# Interface edits in a minibinder against a DUF2283 domain-containing protein

The target is a DUF2283 domain-containing protein from Desulfofundulus.

Target sequence: MKITYDFEGDVLYILLREARPDDSFDINPGITAEVDENGELIGIEIVAARERGISLNDLHLENLPYLPASRAI

Starting binder sequence: NEEEVREYVNRHIRGFKRKEKELHKNLKKKGKKISLEETVEYYNERVAKHFLQYFDDEELERFKKLKEKFLAEQ

The two are predicted to dock like this:
């Protein structure tokens, strides 16, 4: 799972799986679900993230499965 | 084939148009003096790379042409 944030554009992207994207659907204006060819969710894109009250400055991750391979958030 | 490439790129263009318009709207609300064309270029170069990395050369070329057409219609 990978979270990226573009500061200048205020766009947050949450990558759930690496897969070739096939289509997208708006959950709300500016919040988009991305799906693969089987309709399985691969990511979520959020425009105007800080204006919506979403910030990575105060990110909390609880009850993680502690795997030694990576510590990236 | 050409038809599969066209349909694939068209689905993505529709999605990008919606996101680009929302991004432009929110930037203008914040007082940014930015055109839709500048917003589209910014989105494609900085934000859309997660999707465009899966496009081959033919898909990228078609994507560019359709995006230019979109901007000309605005």
């Amino acid at each position: 799972m990978k979270i990226t944030y573009d500061f200048e554009g205020d766009v947050l992207y949450i990558l759930l799986r690496e897969a070739r994207p096939d289509d997208s659907f708006d959950i709300n204006p500016g919040i988009t679900a991305e799906v693969d060819e089987n309709g399985e969710l691969i990511g979520i894109e959020i425009v105007a993230a800080r204006e919506r009250g979403i910030s990575l400055n105060d990110l909390h991750l609880e009850n993680l499965p502690y795997l030694p391979a990576s510590r990236a958030i | 084939n050409e038809e599969e490439v066209r349909e694939y790129v068209n689905r993505h263009i529709r999605g990008f148009k919606r996101k680009e318009k929302e991004l432009h709207k929110n930037l203008k609300k914040k007082g940014k003096k930015i055109s839709l064309e500048e917003t589209v270029e910014y989105y494609n170069e900085r934000v859309a790379k997660h999707f465009l990395q899966y496009f081959d050369d033919e898909e990228l070329e078609r994507f560019k042409k359709l995006k230019e057409k979109f901007l000309a219609e605005q």

All structures and binding effects described here, however plausible, are computed rather than measured.

## Round 1: R11G

R11, in the binder's first helix, forms a salt bridge with target D22, hydrogen-bonds to its backbone and rests against target D23. With R11G, the binder is predicted to bind more weakly than the starting design, which remains the baseline. The variant cannot be placed reliably on the target. Glycine probably costs both the charge pairing and some helix stability.

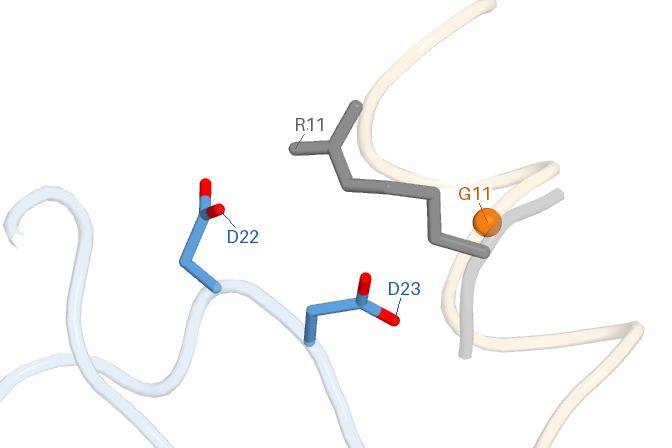
R11G beside target D22 and D23, with the old side chain in gray, the new one in orange and target residues in blue. Throughout, dashed lines are the polar contacts of just the one model drawn; the description keeps to bonds found in a majority of the models.

## Round 2: R11M

R11M replaces the same arginine, the partner of target D22 and D23, with a long, uncharged side chain. Predicted binding is reduced, and the edit is dropped. The binding mode is again uncertain. Since methionine suits a helix and keeps much of arginine's reach, these acidic target residues seem to need a charged, hydrogen-bonding partner.

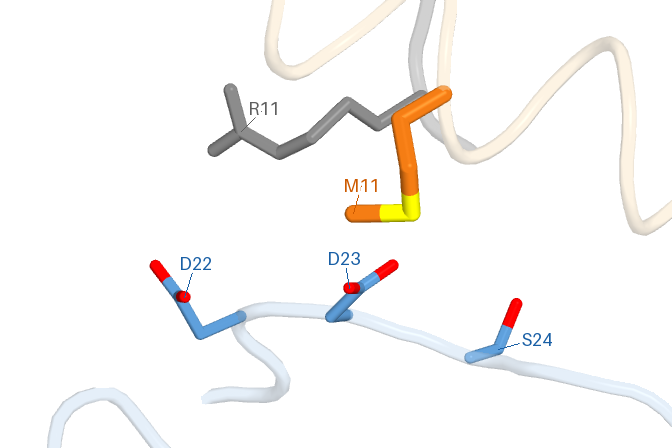
R11M with target D22, D23 and S24.

## Round 3: E59A

Binder E59, in the third helix, forms a salt bridge with target R20. E59A is predicted to be highly damaging and is not kept. No dependable complex emerges. Alanine cannot pair with arginine, so the result suggests that this bridge helps hold the binder in position.

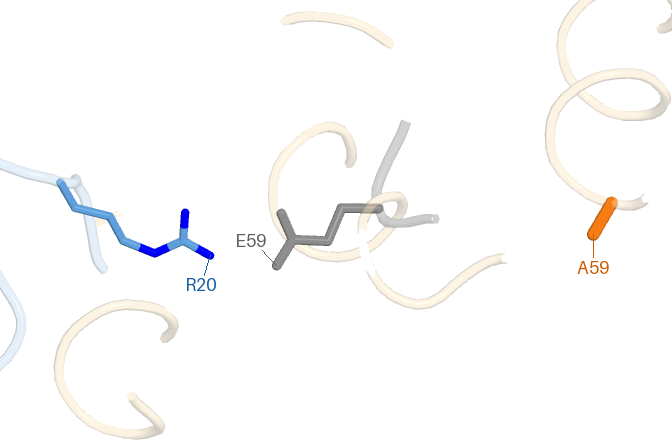
E59A near target R20, superimposed on the earlier design's pose.

## Round 4: G15D

G15D adds an acidic side chain to the first helix, where the glycine only grazes target S24. The variant is predicted to bind far more weakly, so the baseline stands. Its position on the target is unresolved. Aspartate may be too large for the gap, and its charge may be unwelcome near target D26.

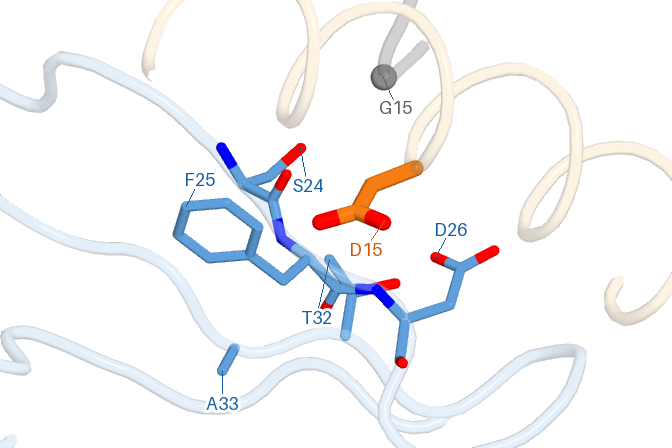
G15D overlaid on the earlier design's pose, with target S24, F25, D26 and T32.

## Round 5: R18G and E22R

Both edits fall in the binder's first helix, where R18 lies against target D26 in a salt bridge and E22 packs against target P29 and G30. Together they reduce predicted binding and are discarded. The new contacts cannot be assigned with confidence. Losing the bridge is a plausible cause, but a glycine within the helix or the charge reversal at position 22 could also matter.

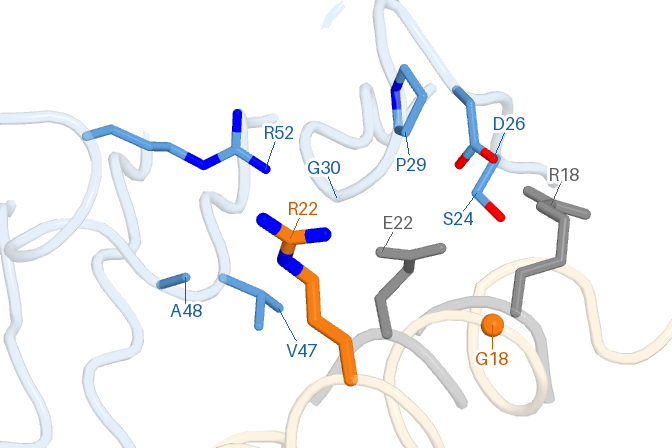
R18G and E22R with target D26, P29, G30 and V47.

## Round 6: L23R and L27I

Further along the first helix, L23 packs against target G9 and V47, while L27 just brushes target E8. Combining L23R with L27I is predicted to be severely damaging, and neither is retained. The variant has no well-defined placement. Arginine may put a charge into a nonpolar contact, although the effect of isoleucine, which favors helices less than leucine, cannot be separated from it.

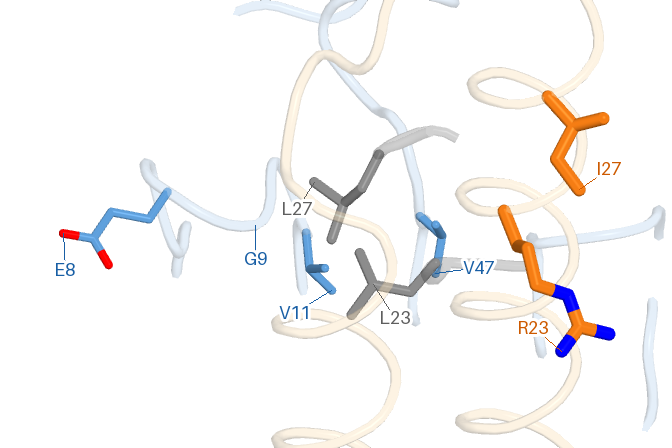
L23R and L27I on the earlier design's pose, with target E8, G9, V11 and V47.

## Round 7: Y8L and E59L

Binder Y8 lies against target R20 and hydrogen-bonds to the backbone of target P21, while binder E59 pairs with the same arginine. Under Y8L and E59L, predicted binding falls sharply, leaving the baseline in place. No reliable arrangement is found, and leucine can supply neither polar interaction. Given round 3, losing E59 might be enough to explain the result, so the cost of Y8L is unknown.

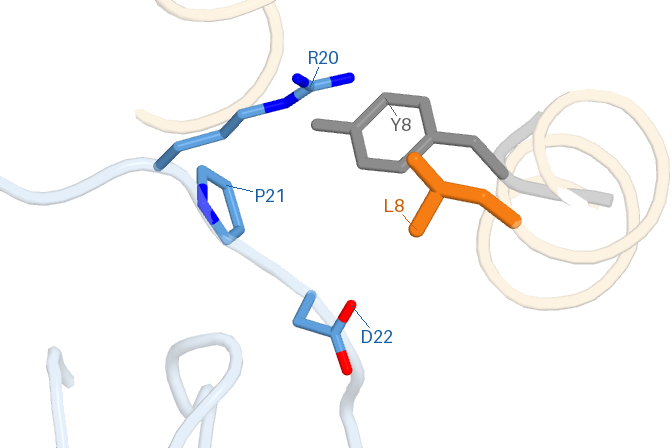
Y8L with target R20, P21 and D22.

## Round 8: K19Y and Y43R

Binder K19 packs against target T32 and E45 and forms salt bridges with target E34 and E45. Y43, in the second helix, also touches that E45 and hydrogen-bonds to it. With K19Y and Y43R, the binder is predicted to bind much more weakly, and the pair is set aside. How it would sit is unclear. Although a ring and a positive charge both remain, exchanging their positions may spoil the fit around target E45.

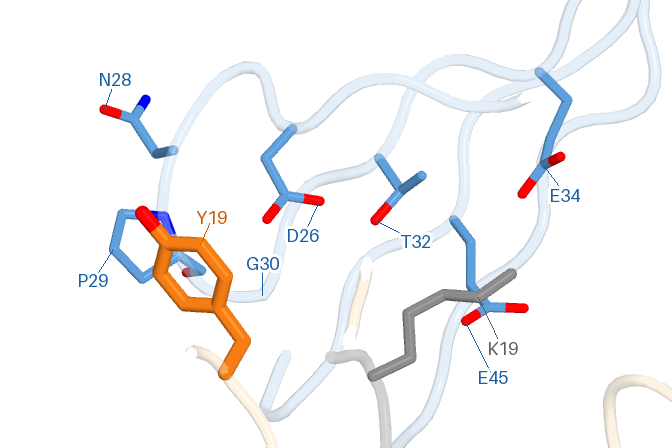
K19Y superimposed on the earlier design's pose, with target T32, E34 and E45.

## Round 9: H12M and H50K

In the first helix, H12 packs against target P21 and hydrogen-bonds to its backbone. In the second, H50 hydrogen-bonds to target T4 and lies against target T4 and Y13. H12M with H50K improves predicted binding, and this variant becomes the baseline.

M12 keeps the proline contact without the hydrogen bond. K50 gives up T4, stays against Y13 and gains a salt bridge with target E45. Methionine suits a nonpolar proline ring, and lysine is more dependably charged than histidine, so either edit could contribute.

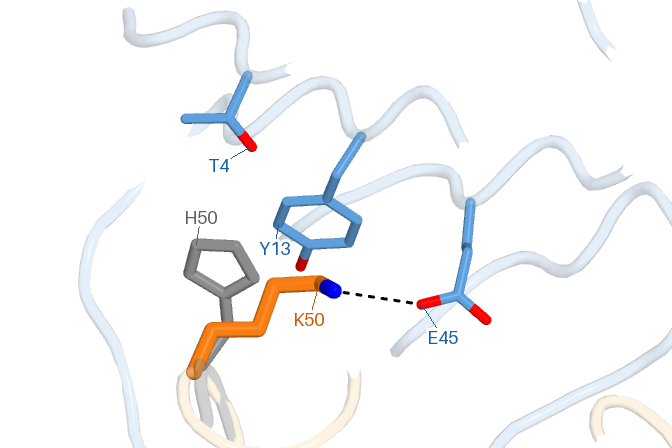
H50K with target T4, Y13 and E45.

## Round 10: V47I

Binder V47, in the second helix, packs against target V11. V47I lengthens it by one carbon. The edit is predicted to be advantageous and joins H12M and H50K in the baseline. I47 still meets V11 and now also reaches target D6, so the larger side chain probably fills the space over these strand residues more completely.

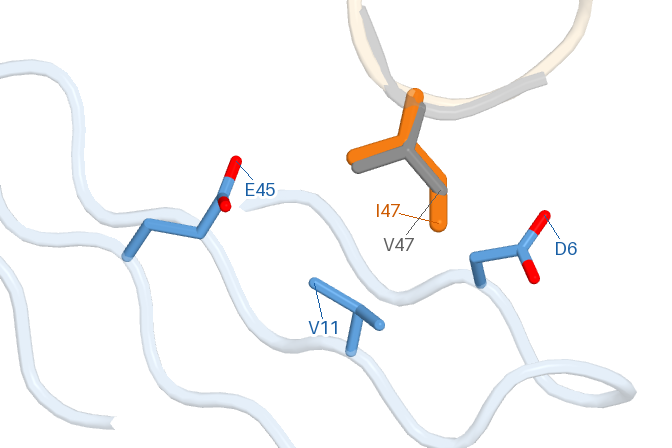
V47I with target D6, V11 and E45.

## Round 11: E22Q and E59D

In the baseline, binder E22 rests on target P29, G30 and V47, and binder E59 still pairs with target R20. E22Q removes a charge, while E59D shortens an acidic side chain. Predicted binding is greatly reduced, and both edits are dropped. The complex is too uncertain to show new contacts. Aspartate may fall short of R20, consistent with the other replacements of E59, but E22Q could share responsibility.

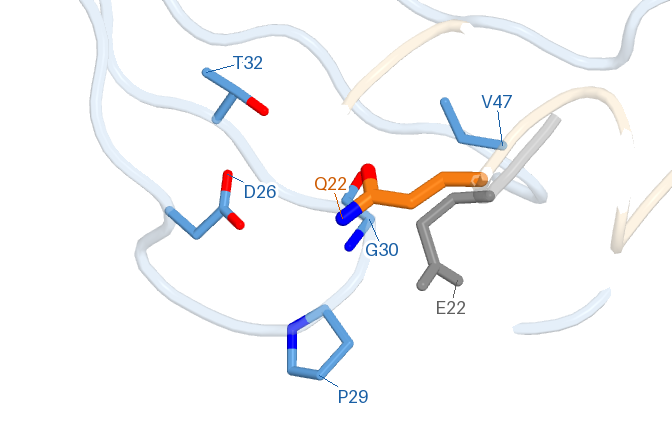
E22Q with target P29, G30 and V47.

## Round 12: Y8F and K19Q

Y8F removes the hydroxyl from the tyrosine that packs against target R20 and hydrogen-bonds to the backbone of target P21. K19Q neutralizes the lysine that touches target T32 and pairs with target E34 and E45. This variant is predicted to bind far more weakly and is not adopted. It has no trustworthy placement. Both edits remove groups engaged in polar contacts, and this round alone cannot say which loss matters.

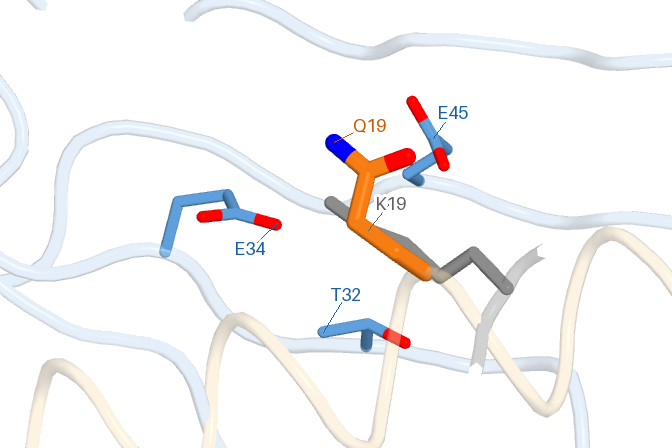
K19Q overlaid on the earlier design's pose, with target T32, E34 and E45.

## Round 13: I47A

I47A trims the binder side chain that packs against target D6 and V11. The edit is predicted to be damaging, so isoleucine stays. A47 loses those contacts and makes only a glancing one with target E45. With both valine and alanine faring worse than isoleucine, nonpolar bulk appears useful here.

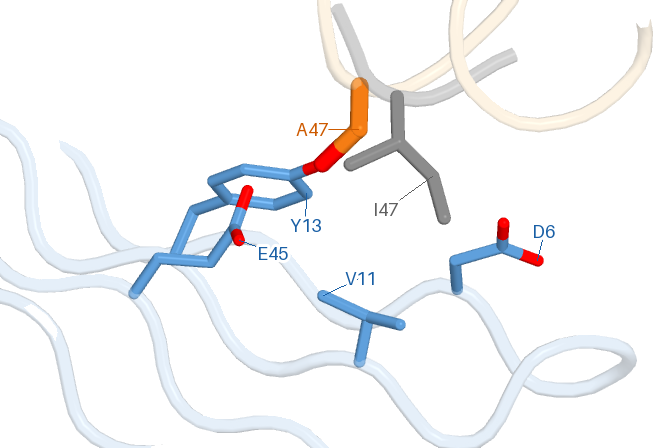
I47A with target D6, V11, Y13 and E45.

## Round 14: K19Q and L27F

K19Q again replaces the lysine that contacts target T32, E34 and E45, this time alongside L27F, where the leucine lightly touches target E8 and G9. The binder is predicted to bind more tightly, and both edits enter the baseline.

Q19 trades the salt bridges for hydrogen bonds to target E45 and the backbone of target G30, and packs against target G30, T32, E45 and V47. F27 settles against target G9, and binder K32 gains a salt bridge with target E8. A well-fitted amide and a broader ring could both help. The contrast with round 12 suggests that Y8F was harmful there, that L27F compensates for K19Q here, or both.

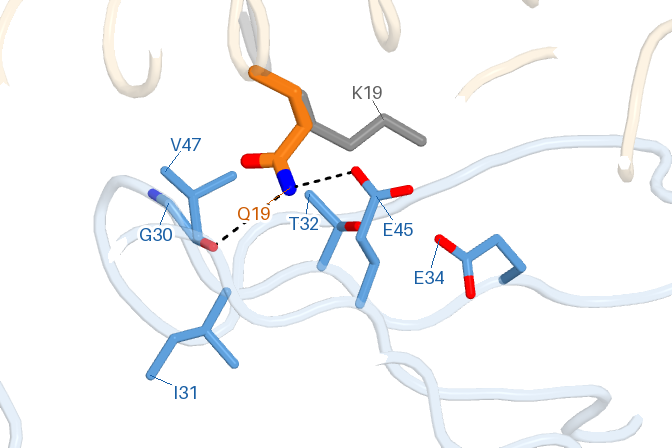
K19Q with target G30, T32, E34, E45 and V47.

## Round 15: R18K and Y43H

Besides its salt bridge and packing with target D26, binder R18 now hydrogen-bonds to the side chain and backbone of target S24. Binder Y43 touches and hydrogen-bonds to target E45. R18K with Y43H is predicted to be very damaging, and the baseline is kept. No convincing complex is obtained. Lysine may not reproduce arginine's spread of hydrogen bonds, and histidine may be too short to replace tyrosine.

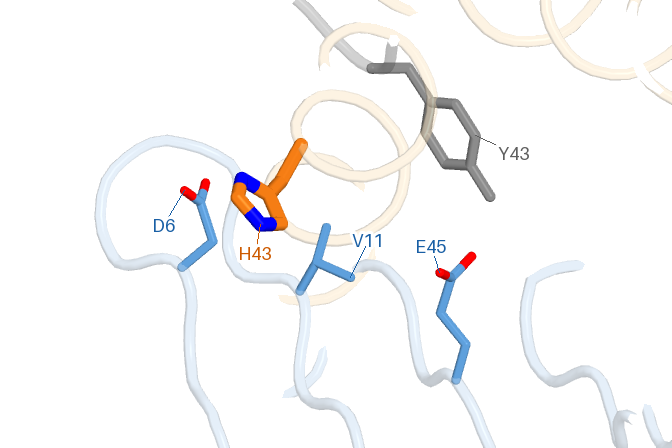
Y43H on the earlier design's pose, with target D6, V11 and E45.

## Round 16: K29R and F51D

Binder K29, in the first helix, forms a salt bridge with target E51. Binder F51, in the second, packs against target Y13, P21 and E34. K29R and F51D together bring a large drop in predicted binding and are discarded. The variant's orientation is unresolved. F51D is the likelier cause, as it replaces a packed ring with an acid near target E34, but it is not tested alone.

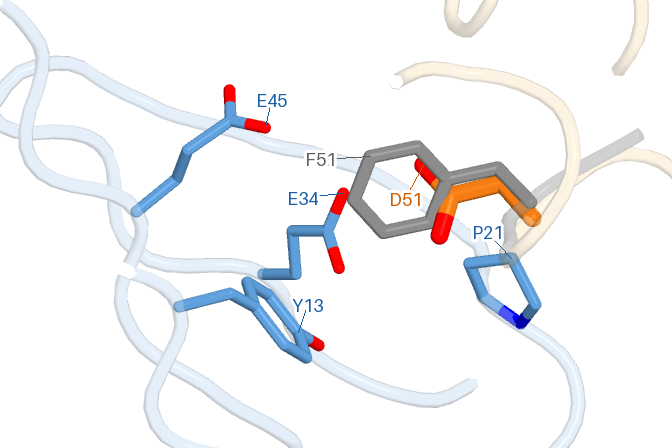
F51D with target Y13, P21, E34 and E45.

## Round 17: Y8F and F51D

Y8F alters the binder's contact with target R20 and the P21 backbone, while F51D replaces the ring against target Y13, P21 and E34. Predicted binding is much reduced, and the baseline stays. No secure placement is found. Each edit has appeared in another strongly disfavored pair, which casts doubt on both without isolating either.

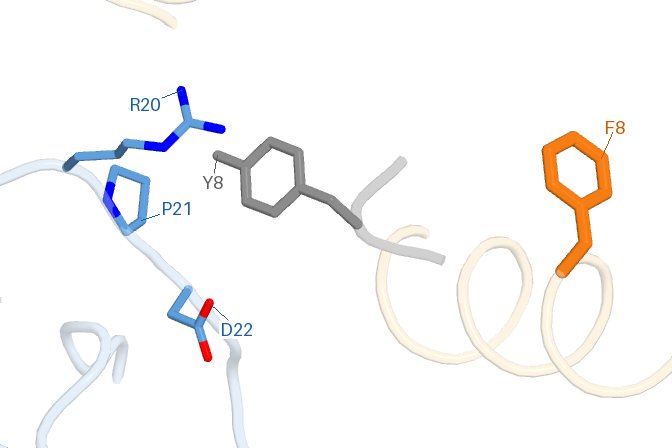
Y8F superimposed on the earlier design's pose, with target R20, P21 and D22.

## Final design

The best design is the round 14 variant, carrying H12M, K19Q, L27F, V47I and H50K. It has a confidently modelled interface and is predicted to bind far more tightly than the starting design.

Final binder sequence: NEEEVREYVNRMIRGFKRQEKELHKNFKKKGKKISLEETVEYYNERIAKKFLQYFDDEELERFKKLKEKFLAEQ

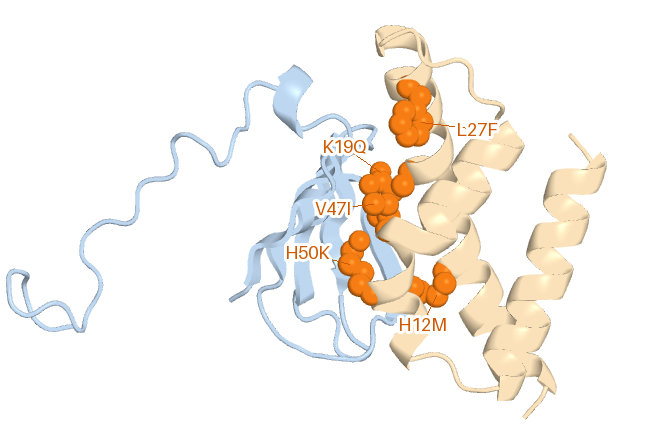
The final complex, with the target in pale blue, the binder in pale orange and side chains that differ from the start as orange spheres.

## What the target wants from a binder

The predictions favor charged partners for the target's R20–D26 stretch and close packing over its strands. Single edits give the clearest guidance: arginine at binder position 11 for target D22, glutamate at 59 for target R20, isoleucine at 47 over target D6 and V11, and glycine rather than aspartate at 15.

Paired edits give more tentative support to binder Y8 and M12 at target P21, R18 at target S24 and D26, and F51 against target Y13. Around target E45, the favored arrangement combines hydrogen bonds from binder Q19 and Y43 with the charge of K50. Binder E22 covers target P29 and G30, while L23 and F27 provide nonpolar packing against target G9. Binder Y42, R46 and Y54 also contribute contacts but are never varied.

The predictions disfavor removing the charges at binder positions 11 and 59, shrinking position 47 and, less certainly, introducing charge at the packed positions 23 and 51. Even conservative edits such as Y8F, R18K and E59D appear only in strongly disfavored pairs, suggesting that reach and hydrogen-bond geometry matter along with charge.